The starting design is a 90-residue minibinder that rests two of its helices against the target, a bacterial 4Fe-4S dicluster domain-containing protein.

Target sequence: MKHIIVKPESCTGCRLCQLTCSAQNFRLNTHKSARVGIVPRFPEGYFEVHLCNQCGVCQSACLVEAILVDANGAYVIDDSKCIDCGACVDSCPQKAIFRSPASPHPYMCNLCGACVPNCAAQALSWEEER

Starting design: SNPMVSMILQQLEVLKEVVEEAEKYPSVDLEEIRKKLMKAVEKEDKKESLRLVKEFQRYVKKHEKEYPLQLVRFFRANLRIIRRFIKQLP

Predicted starting complex, target first:
Amino acid sequence: MKHIIVKPESCTGCRLCQLTCSAQNFRLNTHKSARVGIVPRFPEGYFEVHLCNQCGVCQSACLVEAILVDANGAYVIDDSKCIDCGACVDSCPQKAIFRSPASPHPYMCNLCGACVPNCAAQALSWEEER
Amino acid sequence: SNPMVSMILQQLEVLKEVVEEAEKYPSVDLEEIRKKLMKAVEKEDKKESLRLVKEFQRYVKKHEKEYPLQLVRFFRANLRIIRRFIKQLP
Repeated sequence: MKHIIVKPESCTGCRLCQLTCSAQNFRLNTHKSARVGIVPRFPEGYFEVHLCNQCGVCQSACLVEAILVDANGAYVIDDSKCIDCGACVDSCPQKAIFRSPASPHPYMCNLCGACVPNCAAQALSWEEER
Repeated sequence: SNPMVSMILQQLEVLKEVVEEAEKYPSVDLEEIRKKLMKAVEKEDKKESLRLVKEFQRYVKKHEKEYPLQLVRFFRANLRIIRRFIKQLP
């Protein structure tokens, strides 16, 4: 199983990853619907990067068993089963399950990879380094 | 509306987060420069937008020792992206 590796010490907070993610997954030109969270921590001057690491805690927390693993190994919420209870959001150790008007239900990283080539600071990379 | 204008305005909203933090240090009002740049971009005024983003970059470079390193890194990275996008305006 592969996922995207986060090196938060490298993050500059530019948010291009969020813009790219929203465009790719929701065809929206906004940071607010992204499947990755960037939270500034001032005055320390660093950024928290909240990205799903595919740990599966959300699947165990889901009361209606709406969370599946797709062909890419990504945990995804089945919108037809989800009751929008928020248990997955509350339980995520990475704080990487999000809500926005772009979707009626919560969502997390689907491993599309659009963010990786757009991170000039190389704070995001694939686990499988070659 | 021009999708590139939309992308630039989104990045300028991101810049606001750091400008507000930077204004805790002795400096020119960076929010004023940011707002002027937003207006120039909204008008699709490429020449004025380039002038303003370069002015912002010069200010950050002139005063970089007055800011925490991570704040300088943010300014440099974000302004570089914004300038690159502005160059793509017609």

Binder helix 1 runs past the target's Arg15, Leu19 and the loop from Asn29 to His31, reaching Phe42 at its far end. Helix 4 covers the target's Thr12 to Cys14, Leu16, Gly45 and Phe47. All structures and binding effects described here come from computation, and none has been measured. Each mutant is compared with the reference, the best design up to that point.

## Position 85

Phe85, in binder helix 4, leans on the target's Leu16. What is the predicted verdict on phenylalanine 85 to valine?

Unfavorable: predicted binding is weaker. The mutant has no reliable pose, so its contacts are unknown. Valine may be too short to cover Leu16.

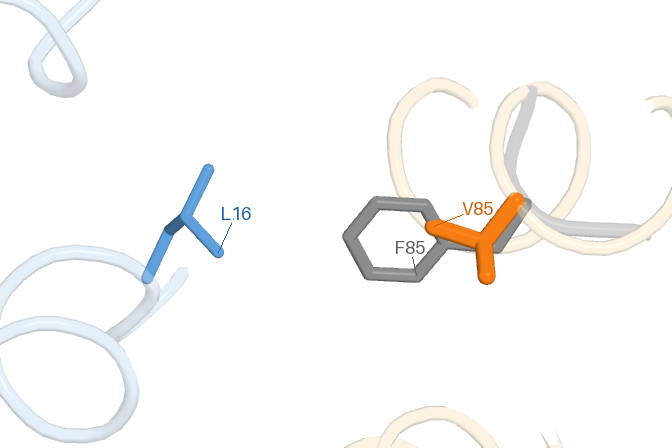
Phenylalanine 85 to valine near target Leu16, with the old side chain gray, the new one orange and target residues blue. Each close-up shows one of several predicted models, with close polar atoms joined by dashes; the text follows the consensus of the predictions, so the two can differ.

## Positions 71 and 73

In helix 4, Leu71 touches target Phe42, while Arg73 hydrogen-bonds to the backbone of target Ser10 and touches Thr12. Does predicted affinity fall with leucine 71 to valine and arginine 73 to histidine?

Yes, it falls, and the mutant cannot be placed with confidence. Both replacements are shorter and may not reach their partners, but their effects cannot be separated.

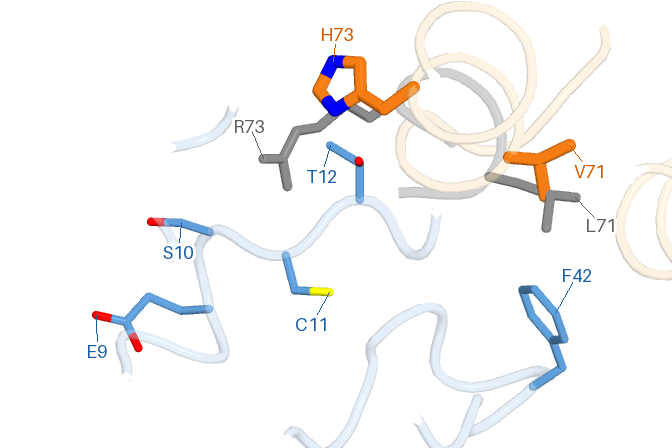
Leucine 71 to valine and arginine 73 to histidine, with target Glu9 to Thr12 and Phe42.

## Positions 3, 17, 78 and 85

Binder Pro3 and Asn78 graze target Asn29 and Cys14, respectively. Glu17 forms a salt bridge with target Arg15, and Phe85 meets Leu16. How would proline 3 to isoleucine, glutamate 17 to lysine, asparagine 78 to tyrosine and phenylalanine 85 to leucine change the interaction?

They are predicted to weaken it, and no trustworthy pose emerges. A positive lysine facing Arg15 is one plausible cause among the four.

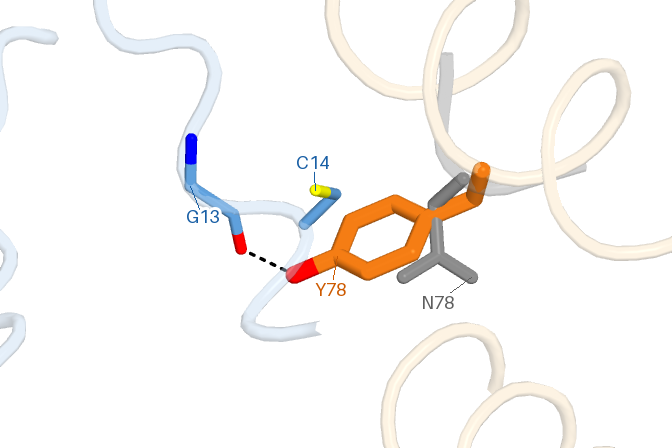
Asparagine 78 to tyrosine, with target Gly13 and Cys14.

## Positions 14, 70, 74 and 85

Binder Val14 touches target Arg15 and His31, Gln70 touches Gly45, Phe74 covers Gly13 and Phe47, and Phe85 covers Leu16. What is the verdict on valine 14 to phenylalanine, glutamine 70 to alanine, phenylalanine 74 to proline and phenylalanine 85 to serine?

Indifferent: predicted binding hardly changes, and the starting design remains the reference. Phe14 additionally reaches target Leu19, Ala70 keeps Gly45, Pro74 keeps only Phe47, and Ser85 loses contact. Binder Met7 now touches Leu16. Gains may offset losses, so a ring at 85 appears dispensable in some settings.

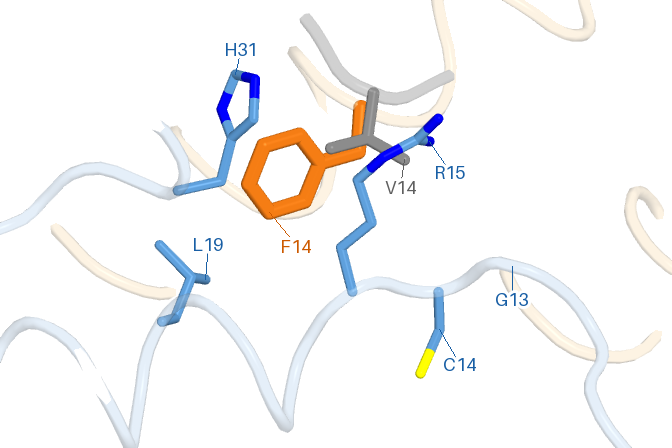
Valine 14 to phenylalanine, with target Gly13 to Arg15, Leu19 and His31.

## Position 70

Gln70, in helix 4, lies against target Gly45. Does glutamine 70 to phenylalanine leave the binder with less predicted affinity?

No, it has more, and this mutant becomes the reference. Phe70 keeps Gly45 and adds target Phe42, which binder Leu71 releases. A flat ring probably suits both the exposed surface of a glycine and an aromatic neighbor.

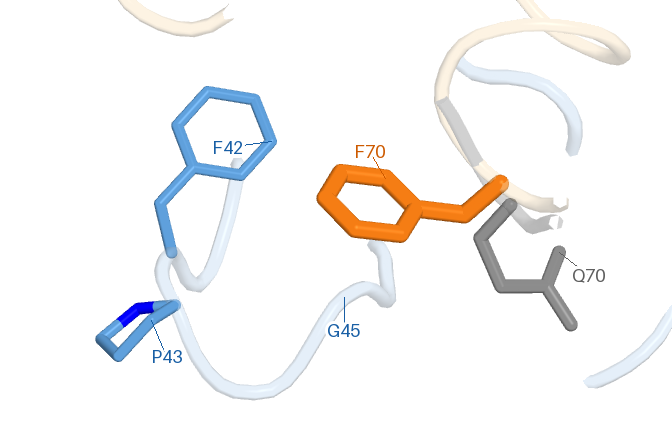
Glutamine 70 to phenylalanine, with target Phe42, Pro43 and Gly45.

## Positions 70 and 85

Binder Phe70 now rests on target Phe42 and Gly45, and Phe85 on Leu16. How would phenylalanine 70 to glycine and phenylalanine 85 to tryptophan affect binding?

They are expected to weaken it, leaving the pose uncertain. Glycine removes the ring and tends to loosen helices, while tryptophan may crowd Leu16. Either could be responsible.

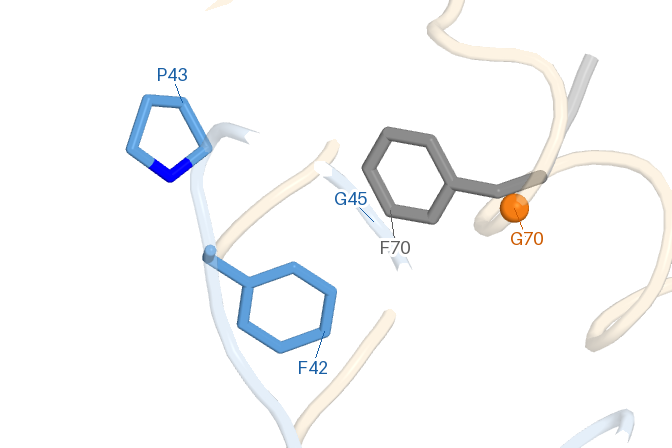
Phenylalanine 70 to glycine, with target Phe42, Pro43 and Gly45.

## Position 73

Binder Arg73 donates a hydrogen bond to the backbone of target Ser10. What is the verdict on arginine 73 to leucine?

Unfavorable: modelled binding weakens. Leu73 finds no lasting partner. This edge of the site, which includes target Glu9, probably prefers a long, positive side chain to a hydrophobic one.

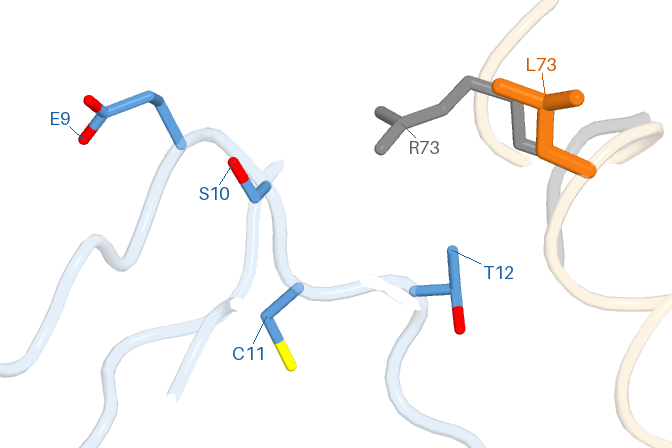
Arginine 73 to leucine, with target Glu9 to Thr12.

## Position 80

Arg80 sits in helix 4 without a steady hold on the target. Is predicted affinity lower after arginine 80 to leucine?

No, it stays about the same, and the mutation is not kept. Leucine makes no stable contact either, which likely explains the indifference.

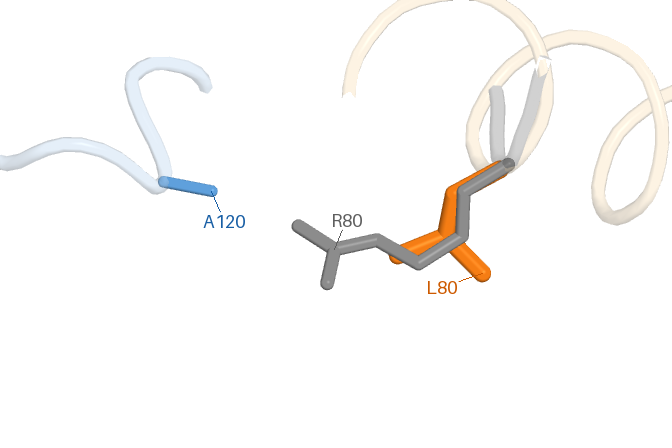
Arginine 80 to leucine, with target Ala120.

## Positions 3 and 86

Pro3, early in helix 1, brushes target Asn29, and Ile86 in helix 4 has no regular target partner. How would proline 3 to histidine and isoleucine 86 to alanine alter the interaction?

They are predicted to strengthen it greatly, and both carry forward. His3 hydrogen-bonds to Asn29, which proline's side chain cannot do, while Ala86 stays out of contact. Binder Gln10 and Gln11 each gain a hydrogen bond to target His31, though Val14 loses touch with it. Better anchoring of helix 1 is a likely reason, but Ala86 may help indirectly.

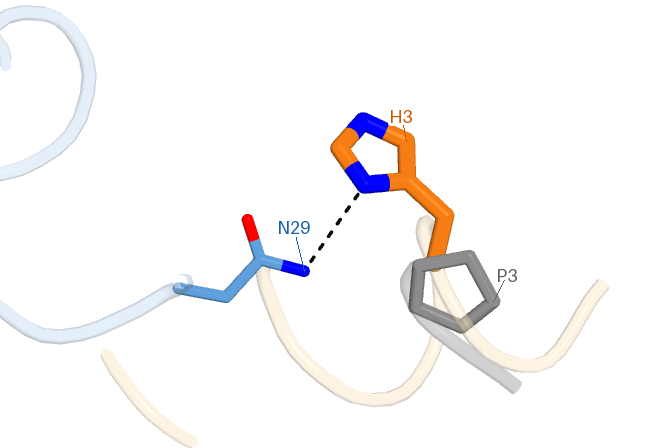
Proline 3 to histidine, with target Asn29.

## Positions 11, 21, 77 and 78

Binder Gln11 touches target Leu19 and hydrogen-bonds to His31 and the Cys14 backbone. Glu21 meets target Phe42, Ala77 meets Thr12, and Asn78 skims Cys14. What is the verdict on glutamine 11 to asparagine, glutamate 21 to aspartate, alanine 77 to glycine and asparagine 78 to aspartate?

Strongly unfavorable: predicted binding is much weaker, with no dependable pose. Three side chains shorten, and all four replacements favor helices poorly, so reach and helix stability may both suffer.

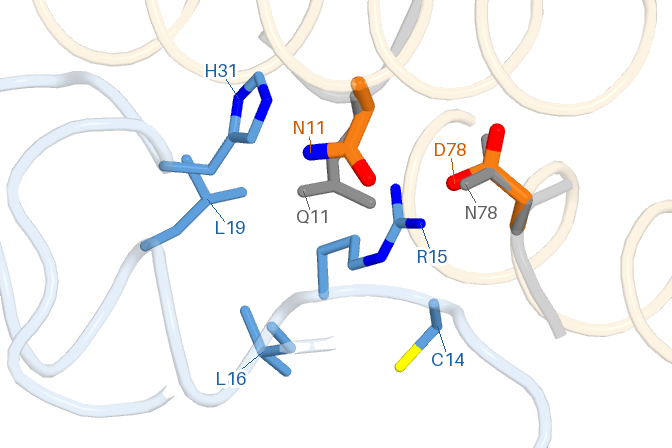
Glutamine 11 to asparagine and asparagine 78 to aspartate, with target Cys14 to Leu16, Leu19 and His31.

## Positions 70, 73, 74 and 81

Along helix 4, Phe70 touches target Phe42 and Gly45, Arg73 bonds to Ser10, Phe74 covers Gly13, Phe42 and Phe47, and Ile81 meets Cys14 and Leu16. Does predicted affinity drop with phenylalanine 70 to histidine, arginine 73 to phenylalanine, phenylalanine 74 to methionine and isoleucine 81 to phenylalanine?

Yes, sharply, and the placement is unreliable. Reshaping so much of this face probably spoils its fit, though no single mutation can be blamed.

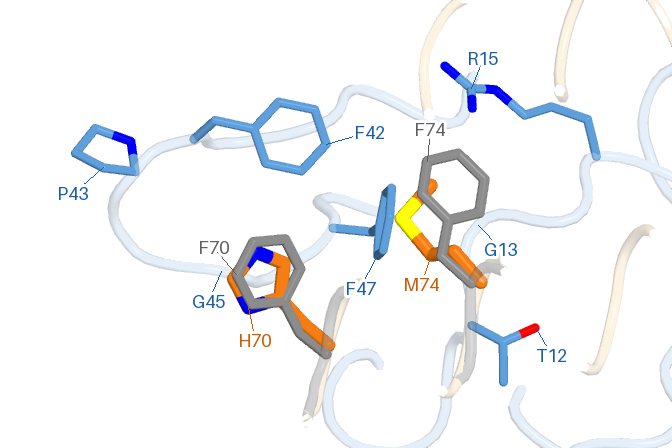
Phenylalanine 70 to histidine and phenylalanine 74 to methionine, laid onto the earlier design's pose, with target Gly13, Phe42, Gly45 and Phe47.

## Positions 10 and 15

In helix 1, Gln10 touches target Leu19, Asn29 and Thr30 and hydrogen-bonds to both the side chain and backbone of His31. Binder Leu15 makes no steady contact. How would glutamine 10 to aspartate and leucine 15 to isoleucine change binding?

They are predicted to strengthen it, giving a new reference. Asp10 keeps both hydrogen bonds and trades contact with Asn29 for packing against His31, while Ile15 remains uninvolved. Binder Glu17 gains a hydrogen bond to His31 and a salt bridge to target Lys32, although Gln11 loses its bond to His31 and Arg73 its bond to Ser10. A compact acid may seat the helix better against this loop, but neither mutation is tested alone.

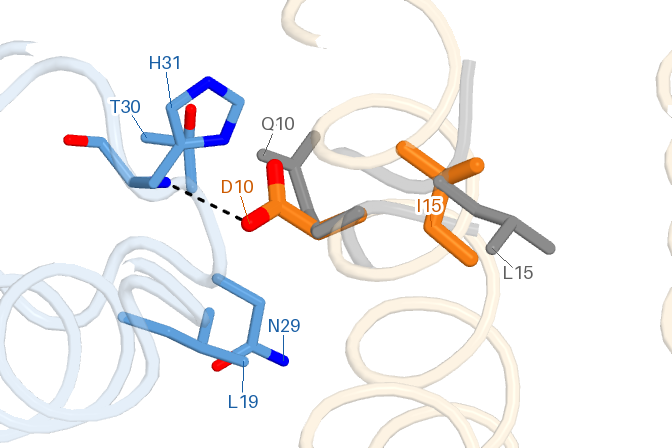
Glutamine 10 to aspartate and leucine 15 to isoleucine, with target Leu19 and Asn29 to His31.

## Positions 11 and 73

Binder Gln11 bonds to the target's Cys14 backbone and touches Leu19, while Arg73 now only skirts target Glu9 to Thr12. What is the verdict on glutamine 11 to aspartate and arginine 73 to isoleucine?

Very unfavorable: computed binding is far weaker. Asp11 touches only target His31, Ile73 touches Thr12, and binder Glu17 loses its salt bridge to Arg15. Aspartate is shorter and lacks glutamine's hydrogen-bond donor, which may explain the lost backbone bond. Removing the arginine may add to the cost.

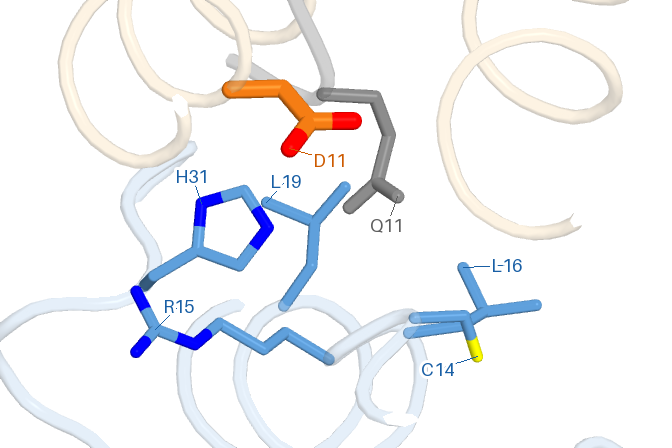
Glutamine 11 to aspartate, with target Cys14 to Leu16, Leu19 and His31.

## Position 64

Glu64 lies in helix 3, away from the target. Does glutamate 64 to arginine cost any predicted affinity?

No, it is essentially unchanged, and the reference stands. Arg64 also makes no contact, so the reversed charge is probably too distant to matter.

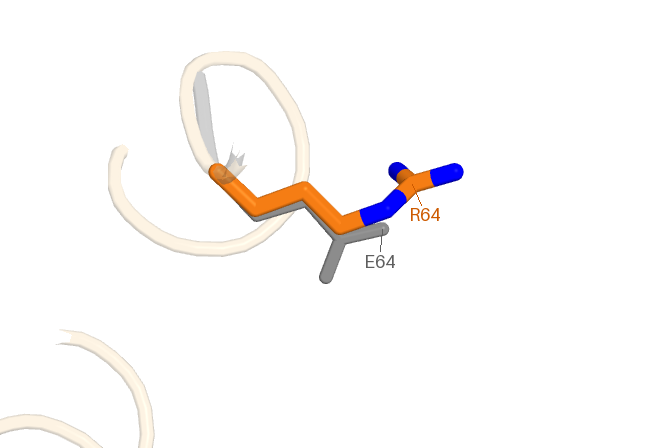
Glutamate 64 to arginine, with no target residue close enough to draw.

## Position 57

Gln57, also in helix 3, has no target partner. How would glutamine 57 to methionine change the interaction?

It is expected to make no real difference, and it is not adopted. Methionine likewise has no target surface to settle against.

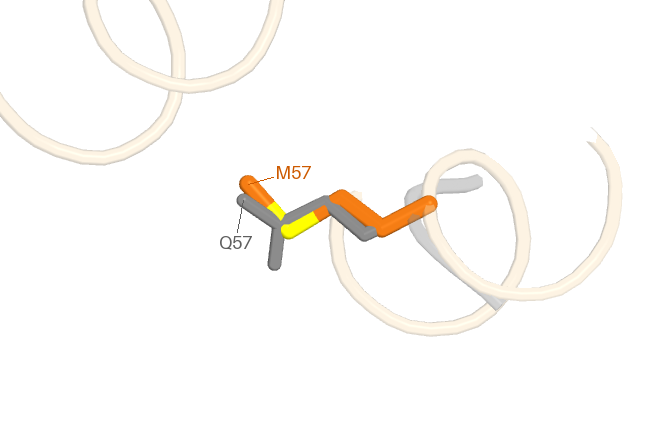
Glutamine 57 to methionine, with no target residue within drawing range.

## Positions 10, 13, 17 and 18

Binder Asp10, Glu13 and Glu17 all engage target His31. Both glutamates pair with target Lys32, and Glu17 also with Arg15, while Val18 grazes Arg15 and Phe42. What is the verdict on aspartate 10 to glutamine, glutamate 13 to methionine, glutamate 17 to aspartate and valine 18 to aspartate?

Unfavorable: predicted binding declines, so the reference holds. Gln10 lacks the bond to the His31 backbone, and Met13 and Asp17 lose contact. Asp18 pairs with Arg15 and touches Phe42, but apparently cannot replace the network built by the longer glutamates.

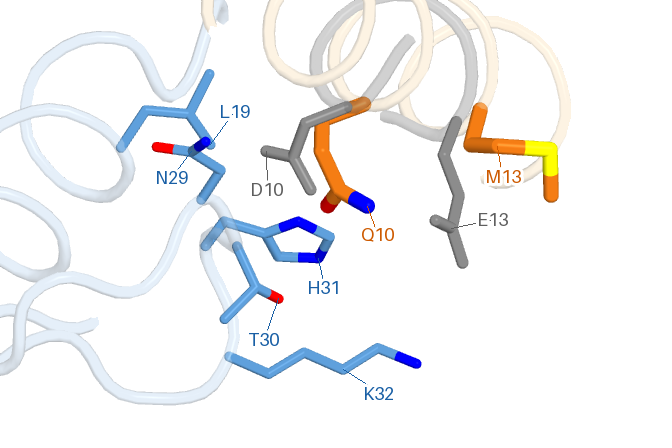
Aspartate 10 to glutamine and glutamate 13 to methionine, with target Leu19 and Asn29 to Lys32.

## Positions 11, 14, 22 and 70

Binder Gln11 engages target Cys14 and Leu19, Val14 touches Arg15 and His31, Ala22 touches Phe42, and Phe70 spans Phe42, Gly45 and Phe47. Is predicted affinity lower with glutamine 11 to lysine, valine 14 to threonine, alanine 22 to isoleucine and phenylalanine 70 to asparagine?

Yes, much lower. Lys11 and Ile22 keep the old contacts. Thr14 hydrogen-bonds to target Arg15 but leaves His31, and Asn70 bonds to the Gly45 backbone but leaves both aromatic rings. Binder Glu17 loses His31 and Lys32. The new hydrogen bonds seem not to repay these losses, and lysine may be unwelcome near Arg15.

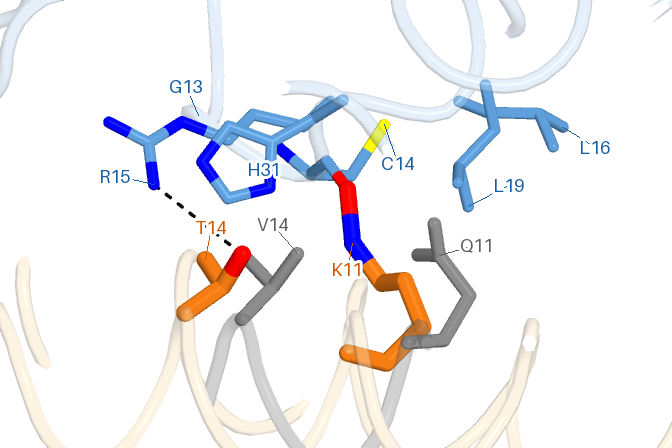
Glutamine 11 to lysine and valine 14 to threonine, with target Gly13 to Leu16, Leu19 and His31.

## Positions 26, 27, 38 and 74

Binder Pro26 and Ser27 in a loop, and Met38 in helix 2, make no steady target contact. Phe74 covers target Gly13, Cys14 and Phe47. How would proline 26 to valine, serine 27 to lysine, methionine 38 to leucine and phenylalanine 74 to glutamine affect binding?

They are predicted to strengthen it, and all four are kept. Gln74 still lies against Gly13 and Phe47 and adds a hydrogen bond to the Gly13 backbone, so an amide may suit this partly polar spot. The other three stay out of contact, but neighboring binder Tyr25 now reaches target Phe42 and Pro43, so the loop changes may share the credit.

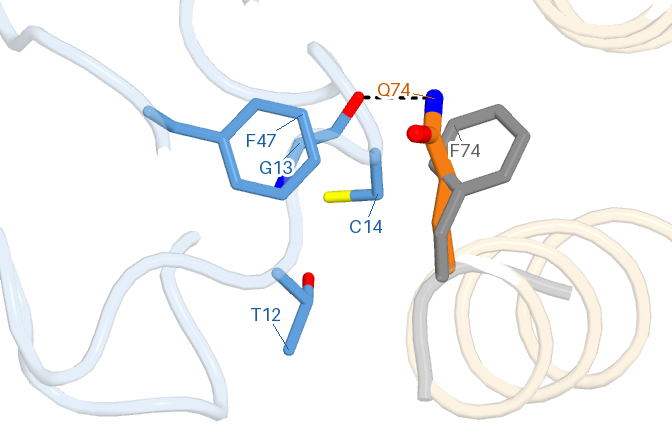
Phenylalanine 74 to glutamine, with target Thr12 to Cys14 and Phe47.

## What the target wants

That mutant is the best design overall, with a confidently modelled interface and far stronger predicted binding than the start.

Final design: SNHMVSMILDQLEVIKEVVEEAEKYVKVDLEEIRKKLLKAVEKEDKKESLRLVKEFQRYVKKHEKEYPLFLVRQFRANLRIIRRFAKQLP

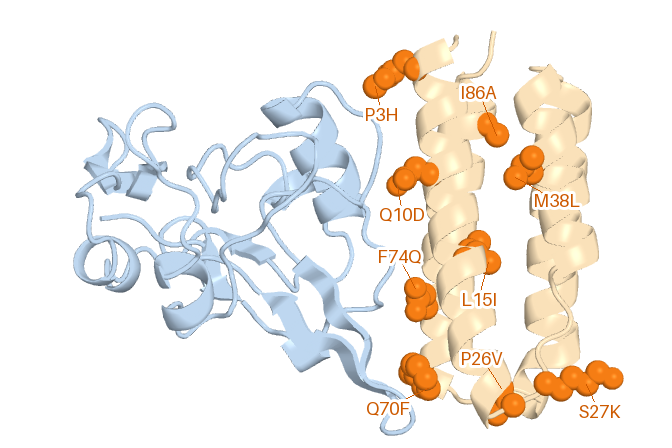
The final complex, with the target pale blue, the binder pale orange and side chains that differ from the start as orange spheres.

On helix 1, the predictions favor hydrogen-bonding residues at 3 and 6 for target Asn29, aspartate at 10 for His31, and glutamates at 13 and 17 for the patch formed by Arg15, His31 and Lys32. They also favor glutamine at 11 for the target's Cys14 backbone, with nonpolar packing from binder Met7 and Val14.

On helix 4, they favor phenylalanine at 70, the only gain traced to a single mutation. It joins binder Leu71 and Tyr25 around target Phe42. Binder Gln74 and Asn78 supply amides for the target backbone at Gly13 and Cys14, Ala77 fits against Thr12, and Ile81 and Phe85 cover Leu16.

The predictions argue against leucine in place of Arg73 and against valine alone at 85. Less certainly, since these changes come in groups, they discourage shortening Gln11 or Glu17, placing lysine near target Arg15, and giving up the ring at 70. The mutations tried at 57, 64 and 80, which make no steady target contact, bring no predicted benefit.